The binder covered a stretch of shikimate kinase where several loops meet the neighbouring helices, a surface that mixes hydrophobic side chains and glycines with arginines and lysines. The binder itself was a helical miniprotein of 64 residues.

Target sequence: MSKRYEKIFLIGMPGCGKTTMGKVLAKELKYNFYDMDDYIEEMSGKTIKEIFSKSEEHFRDLETEACKHLNKKRRSVISTGGGVIKRDENIDIIKENSLVVFINRPVEKIIEDVDINSRPLLQGGKERLYNLYNERIYKYKKAADIEIINEGFIRDTIDSIKREVKGKIKE

Starting binder: MSEEEEVIELLMEFFSLWMDGEPPEKIVKVMKKLKKINPKVYDFLKKFLKNNGEEELLEELKKL

In silico complex, binder last:
Amino acid sequence: MSKRYEKIFLIGMPGCGKTTMGKVLAKELKYNFYDMDDYIEEMSGKTIKEIFSKSEEHFRDLETEACKHLNKKRRSVISTGGGVIKRDENIDIIKENSLVVFINRPVEKIIEDVDINSRPLLQGGKERLYNLYNERIYKYKKAADIEIINEGFIRDTIDSIKREVKGKIKE
Amino acid sequence: MSEEEEVIELLMEFFSLWMDGEPPEKIVKVMKKLKKINPKVYDFLKKFLKNNGEEELLEELKKL
């Protein structure tokens, strides 16, 4: 009998819709919802801004601790911060006992708006932006159990997530 | 480095920081430099952030 999970971690770049879709997904699955950045603030008693004023490394340490705490939650959907994949330790923790879903919002739509509003100078920057994207997308794909494409239609994206997690999570 | 080259480098730094989910303070520093050098690019990036739901970062930018 295959293992069924009680946790879903949503990973992806900023703007991919992790938090918005995570809230709806959790409600429809009758799971709890956690936002990792909110959890870090609650756990530490400080804002993200206050934490970073001490050091970036301190924030990354709290992020890892949040992964450990959230990994113990039951029947939960967790939206992560964009930096969660920076430490392999974080990925090892969340993959141990949860289903990791990568929400991939294709960068081409984002970059098209830059191109329309940019001078020829930014045209060369477009290729550099694509390279930045590709370097990061590989890490997300490697970390994920499931990849979902978000074309901009939130209902369709949520439906795709639900279809892909069916049979893999406890209902 | 020319002003055009500096704008490109700041733009790349902005997107690198944003894609990595870096704290707003780091992005605000880059945006502050861009505002001085090229207000049009600055205004475009504010629109980009709005379109991507970055409300906290937009609030920090109002303090500039």

All structures and outcomes here were computed, so every judgment of binding is a prediction and none a measurement. In each round a script made mutations in the parent sequence, the best binder so far, and the variant was compared with that parent.

Round 1 changed methionine 12 to glutamine and glutamate 25 to tyrosine, and the expected binding stayed about the same. Met12 in the binder's first helix had rested against the target's Gly125, Arg128 and Leu129. Glutamine kept only Arg128 but hydrogen bonded to it, perhaps an even trade. Tyr25 found no lasting partner, and the parent sequence was retained.

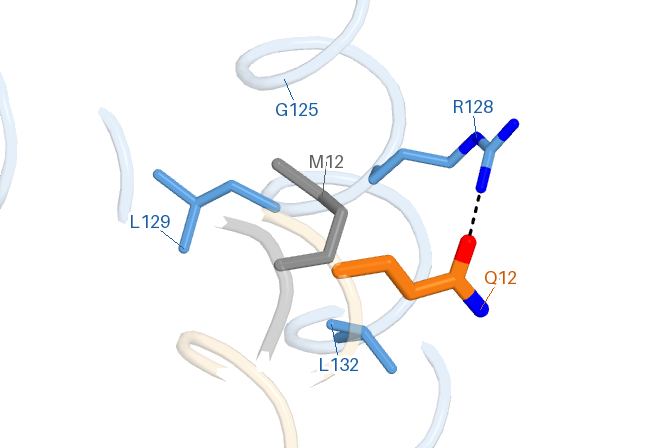
Methionine 12 (old side chain, gray) to glutamine (new, orange), with the target's Gly125, Arg128, Leu129 and Leu132 in blue. In every panel, a dashed line is a polar contact in that particular model; only those that persist from model to model count as bonds in the text.

In round 2, phenylalanine 44 to serine made the design more likely to bind, by the model. The ring, on the third helix, had touched the target's Asp113, Val114 and Asn117, whereas serine only grazed Val114 and Arg119. The binder's Leu45 and Phe48 now reached Val114, suggesting that the bulky ring had kept its neighbours from settling. Ser44 was carried forward.

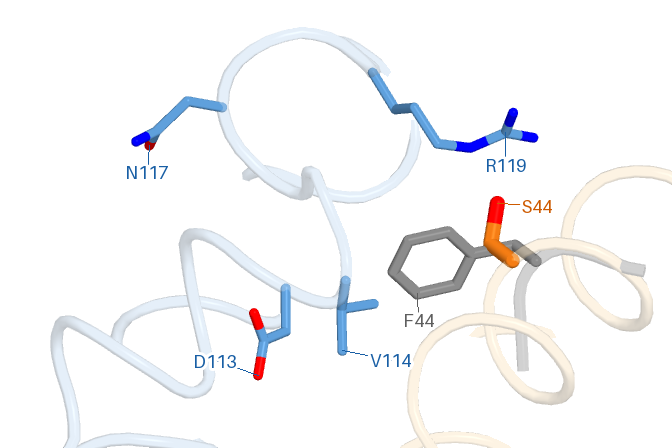
Phenylalanine 44 to serine, near the target's Asp113, Val114, Asn117 and Arg119.

Round 3, aspartate 20 to valine, was expected to hurt. Valine still lay against the target's Lys86 and Arg136, but aspartate's salt bridge to Arg136 was gone, as was the hydrogen bond from the binder's Ser16 to that arginine. A hydrophobic group probably served poorly between positive charges, and Asp20 stayed.

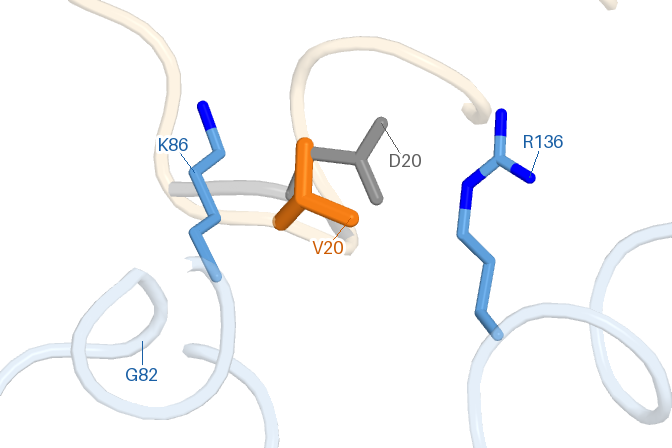
Aspartate 20 to valine, with the target's Gly82, Lys86 and Arg136.

Round 4 combined leucine 11 to tryptophan, methionine 12 to alanine and glycine 21 to tyrosine, giving a binder expected to be stronger. Leu11 had touched the target's Leu122, while tryptophan spread across Val114, Ile116, Leu121, Gly125 and Leu129. Ala12 gave up most of methionine's packing, possibly making room.

In the loop after the first helix, Tyr21 kept glycine's backbone hydrogen bond to the target's Arg60. Its side chain lay against the target's Met13, Pro14 and Gly82 and hydrogen bonded to Lys18 and the backbone of Gly12 and Met13, using both ring and hydroxyl. No single mutation could be credited, and all three entered the parent sequence.

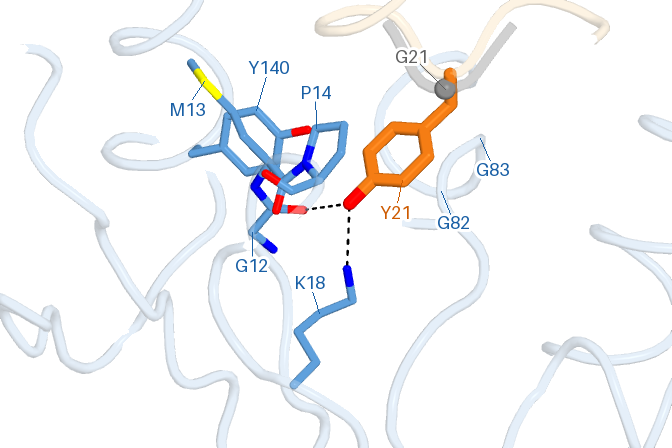
Glycine 21 to tyrosine, among the target's Gly12, Met13, Pro14, Lys18 and Gly82.

With phenylalanine 48 to isoleucine, round 5 was less likely to bind, by the model. The third-helix ring had covered the target's Ile110 and Asp113. Isoleucine touched Val114 instead, which the binder's Trp11 and Phe15 no longer reached. Hydrophobicity alone seemed insufficient without the ring's reach, so Phe48 remained.

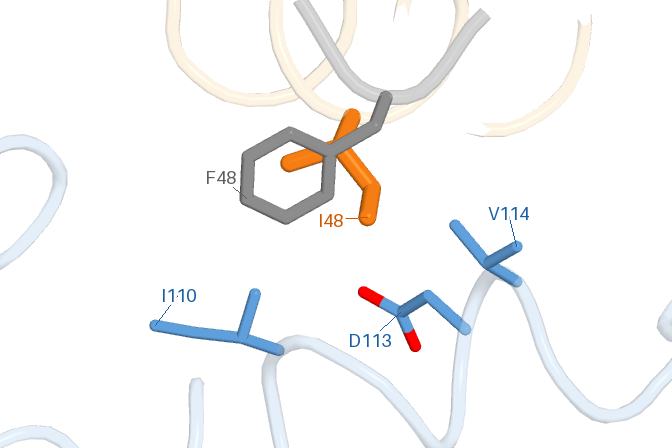
Phenylalanine 48 to isoleucine, beside the target's Ile110, Asp113 and Val114.

Round 6 changed isoleucine 8 to valine, glutamate 22 to asparagine and leucine 45 to glutamate, and a weaker binder was expected. Val8 preserved the contact with the target's Pro120. Asn22 escaped the like charge of the target's Glu56 but forfeited a salt bridge to Lys86, and Glu45 lost leucine's light touch on Val114. Any of these might have mattered, and none was kept.

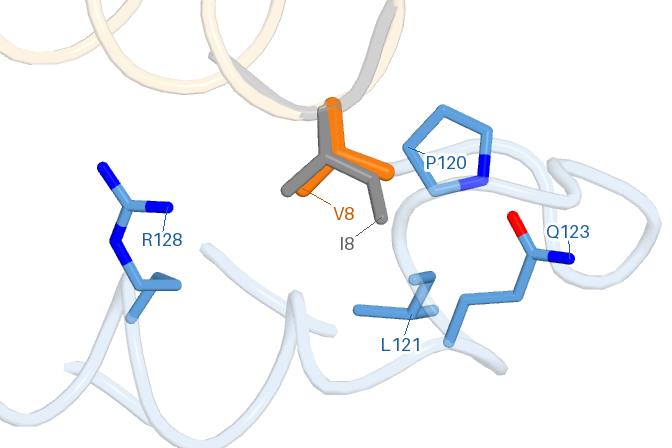
Isoleucine 8 to valine, with the target's Pro120, Leu121, Gln123 and Arg128.

Methionine 19 to glutamine, in round 7, was expected to hurt greatly. Near the end of the first helix, methionine had nestled against the target's Leu132, Tyr133 and Arg136. Glutamine held only Arg136, and the binder's Tyr21 lost its hydrogen bond to the target's Met13 backbone. Since the side chains are similar in size, the site probably required methionine's nonpolar character. Met19 stayed.

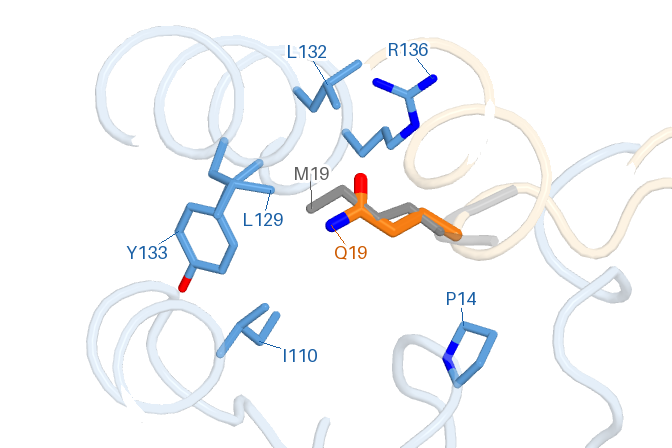
Methionine 19 to glutamine, facing the target's Leu129, Leu132, Tyr133 and Arg136.

Round 8 paired alanine 12 to methionine with phenylalanine 48 to valine and was less likely to bind, by the model. Met12 regained packing on the target's Arg128, Leu129 and Leu132, while the start of its helix left Pro120. Val48 abandoned the target's Ile110 and Asp113 for Val114, as isoleucine had, making the missing ring a plausible cause. The pair was discarded.

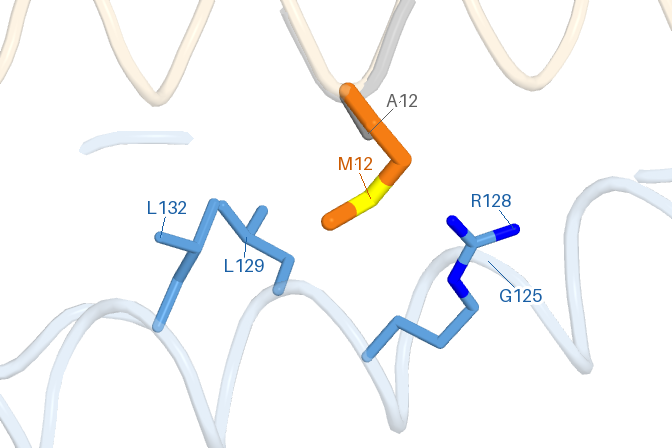
Alanine 12 to methionine, with the target's Gly125, Arg128, Leu129 and Leu132.

In round 9, isoleucine 8 to phenylalanine and glutamate 55 to lysine were expected to help. Ile8 had touched the target's Pro120, whereas phenylalanine lay across Leu121, Gly124, Gly125 and Arg128. Glycines leave backbone exposed, where a flat ring can sit closely. Position 55, on the fourth helix, made no lasting contact either way, so Phe8 was the likelier contributor, though it was not tested alone. Both joined the parent sequence.

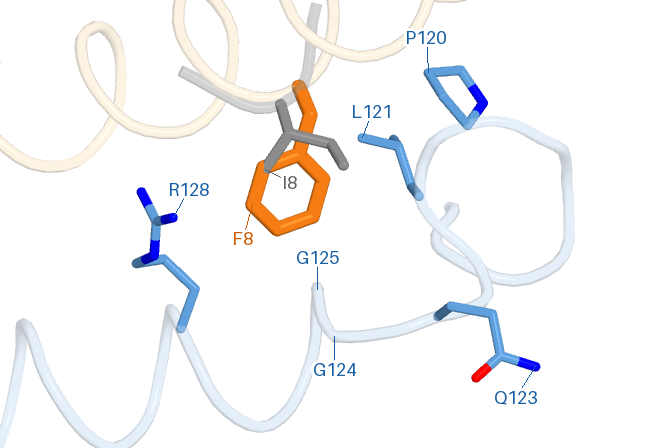
Isoleucine 8 to phenylalanine, near the target's Pro120, Leu121, Gly124, Gly125 and Arg128.

Round 10 brought serine 16 to isoleucine, proline 23 to histidine and phenylalanine 48 to asparagine, and the variant was far less likely to bind, by the model. It could not be placed reliably on the target, so its contacts were unknown. In the parent, Ser16 had hydrogen bonded to the target's Arg136, Pro23 had leaned on Phe52 and Glu56, and Phe48 had covered Ile110, Asp113 and Val114. The blame could not be divided, and the parent stood.

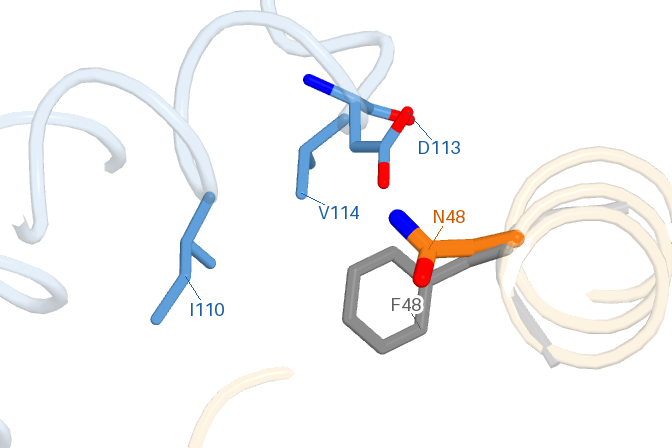
Phenylalanine 48 to asparagine, with the variant laid onto the earlier design's pose beside the target's Ile110, Asp113 and Val114.

Glutamate 3 to lysine and leucine 64 to isoleucine, in round 11, were expected neither to help nor to hurt. These positions, at opposite ends of the binder, did not engage the target before or after. Neither mutation was adopted.

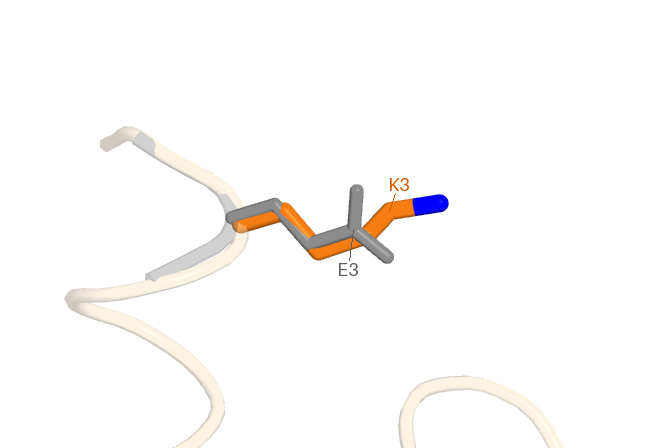
Glutamate 3 to lysine, with no target residue close enough to draw.

Round 12 changed phenylalanine 8 to tyrosine, phenylalanine 15 to histidine and asparagine 38 to glutamine, and a much weaker binder was expected. Tyr8 kept the target's Gly125 and Arg128 but exchanged Leu121 and Gly124 for Pro120. His15 kept Leu129 and lost Val114, while Gln38 lost a faint contact with Pro120. More polar rings may have suited this hydrophobic patch poorly, though their effects were not separated. The variant was dropped.

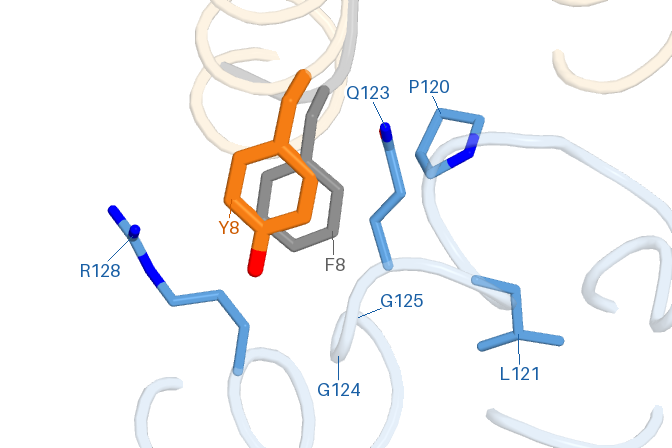
Phenylalanine 8 to tyrosine, with the target's Pro120, Leu121, Gly124, Gly125 and Arg128.

After leucine 57 to isoleucine, round 13 was about as likely to bind as its parent, by the model. Neither side chain at this fourth-helix position held on to the target, and Leu57 was retained.

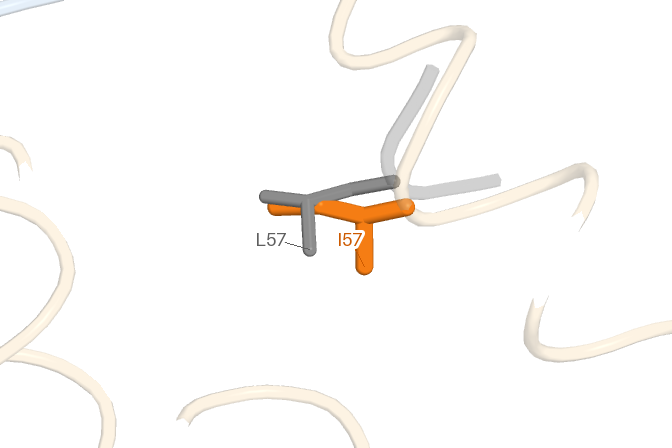
Leucine 57 to isoleucine, with no target residue near enough to show.

Round 14 tried phenylalanine 8 to isoleucine, aspartate 20 to glutamate and glutamate 60 to glutamine, which together were expected to hurt badly. Ile8 retreated from the target's glycine patch to Pro120, and Gln60, on the fourth helix, lost the salt bridge to the target's Lys49. Glu20 preserved aspartate's interactions with Lys86 and Arg136, so suspicion fell on the other two. The parent sequence was kept.

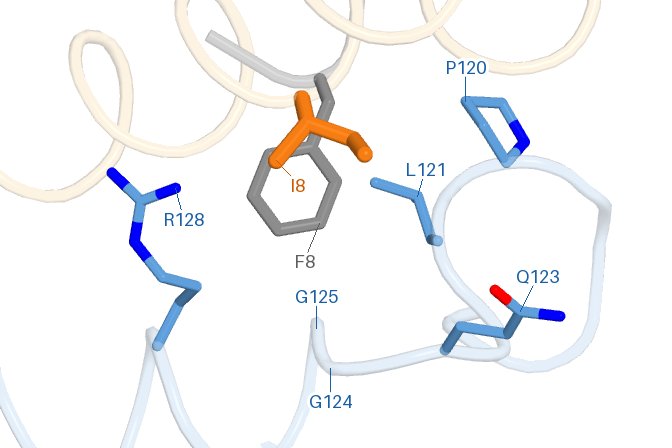
Phenylalanine 8 to isoleucine, beside the target's Pro120, Leu121, Gly124, Gly125 and Arg128.

In round 15, glutamate 4 to phenylalanine, glutamate 22 to tryptophan and proline 23 to asparagine gave a binder expected to be weaker. Phe4 lay against the target's Arg119 and Pro120 but could not replace the salt bridge to Arg119. Trp22 lost the bridge to Lys86 and only brushed the target's Phe52, which Asn23 still touched. The binder's Asp20 and Tyr21 also lost hydrogen bonds, suggesting a disturbed loop. Nothing was carried forward.

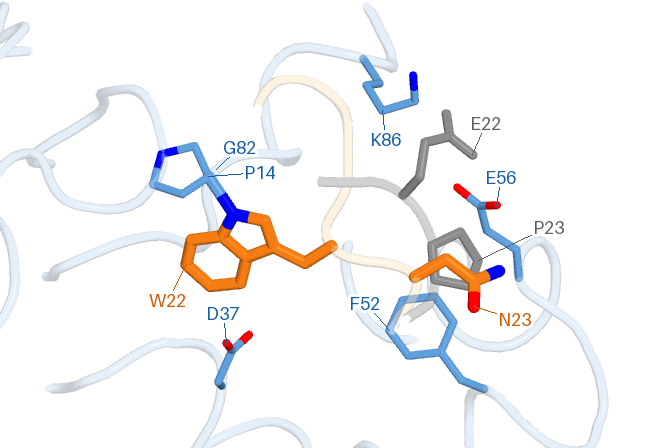
Glutamate 22 to tryptophan and proline 23 to asparagine, near the target's Phe52, Glu56 and Lys86.

Round 16 combined glutamate 3 to lysine with leucine 57 to isoleucine, leaving the expected binding essentially unchanged. Both positions again stayed clear of the target. Some contacts elsewhere lapsed without apparent cost, and the parent remained.

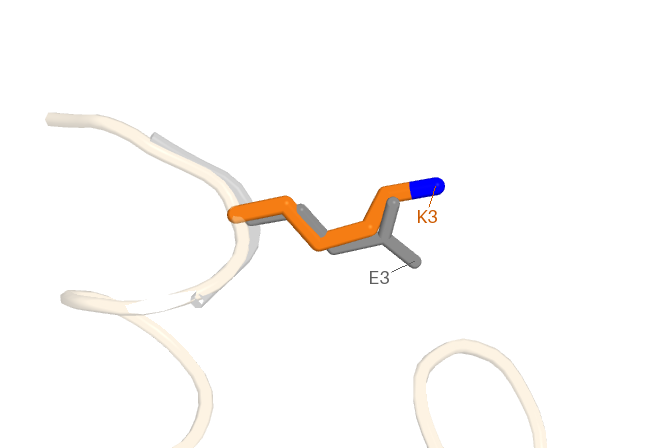
Glutamate 3 to lysine, too far from the target for any of its residues to be drawn.

Lysine 29 to glutamate, in round 17, was expected to make little difference. This second-helix position had no stable target partner with either charge, and Lys29 stayed.

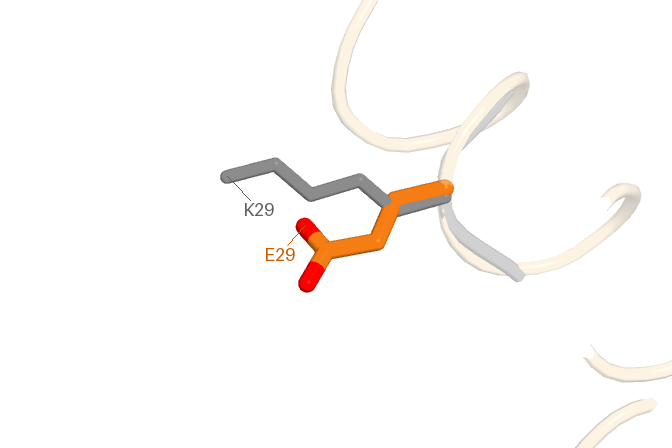
Lysine 29 to glutamate, with no target residue within drawing range.

Round 18 made alanine 12 to glutamate and aspartate 20 to glycine, and the design became less likely to bind, by the model. Glu12 formed a salt bridge with the target's Arg128, but the binder's Glu9 lost its own, so the bridge merely changed hands. Gly20 kept the backbone hydrogen bond to the target's Lys86 while surrendering the bridge to Arg136, as valine had. That loss was the likelier cause, and both mutations were rejected.

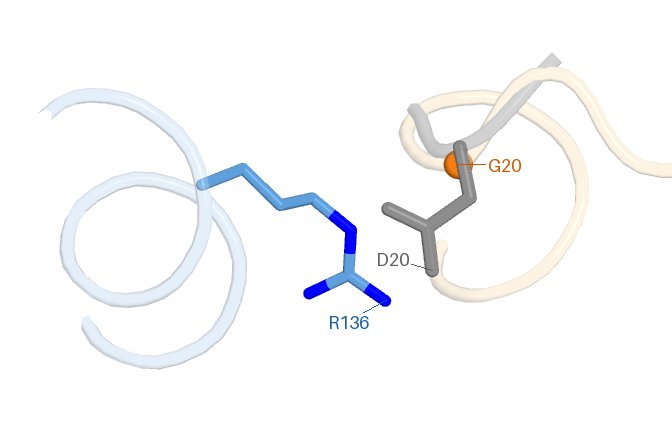
Aspartate 20 to glycine, beside the target's Arg136.

Round 19 changed phenylalanine 8 to asparagine, asparagine 52 to glutamine and glutamate 60 to glutamine, and a far weaker binder was expected. Asn8 touched the target's Leu122 and made a backbone hydrogen bond with Arg128 but left the glycine patch. The binder's Gln52 maintained hydrogen bonds to the target's Arg105 and Asp113, while Gln60 again lost Lys49. As in round 14, the ring and the salt bridge went together, so their costs could not be separated. The parent was retained.

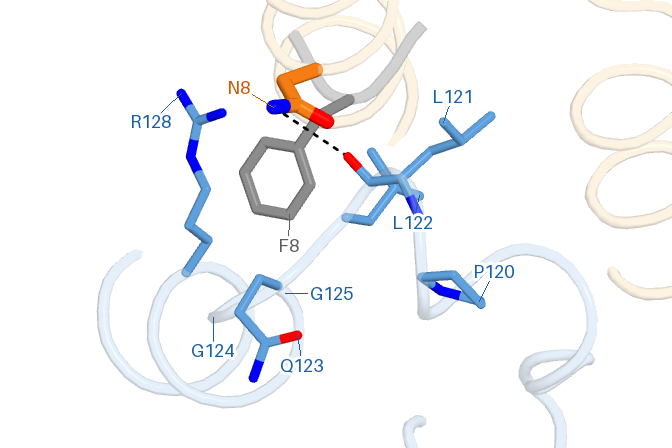
Phenylalanine 8 to asparagine, with the target's Leu121, Leu122, Gly124, Gly125 and Arg128.

The best design was therefore the one from round 9, carrying Phe8, Trp11, Ala12, Tyr21, Ser44 and Lys55. Its interface was modelled with confidence, and it was expected to be a much stronger binder than the starting sequence.

Final binder: MSEEEEVFELWAEFFSLWMDYEPPEKIVKVMKKLKKINPKVYDSLKKFLKNNGEKELLEELKKL

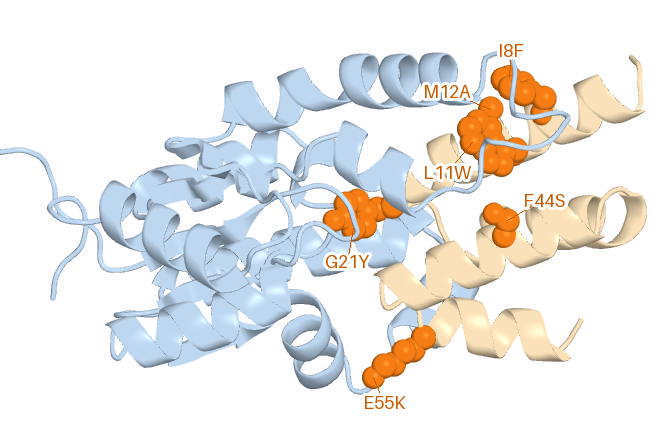
The whole final complex, with the target pale blue, the binder pale orange and side chains that differ from the start as orange spheres.

The predictions favored a first helix with large, mostly nonpolar side chains: Phe8 over the target's Gly124 and Gly125, Trp11 and Phe15 against Val114 and Leu129, and Met19 against Leu132 and Arg136. They also favored the binder's Tyr21 hydrogen bonding into the target's loop at Gly12 and Met13, and a ring at binder position 48 over Ile110, with small serine nearby at 44. The evidence was cleanest for binder positions 19, 20, 44 and 48, each mutated alone.

Around this core, the target's positive charges appeared to want acidic partners, most clearly binder position 20 for Arg136, and less certainly positions 4, 9, 22 and 60 for Arg119, Arg128, Lys86 and Lys49. The predictions argued against making binder position 19 polar, shrinking the rings at 8 and 48, returning a bulky ring to 44 or removing the charge at 20. Mutations at binder positions 3, 29, 57 and 64, away from the interface, offered no expected gain.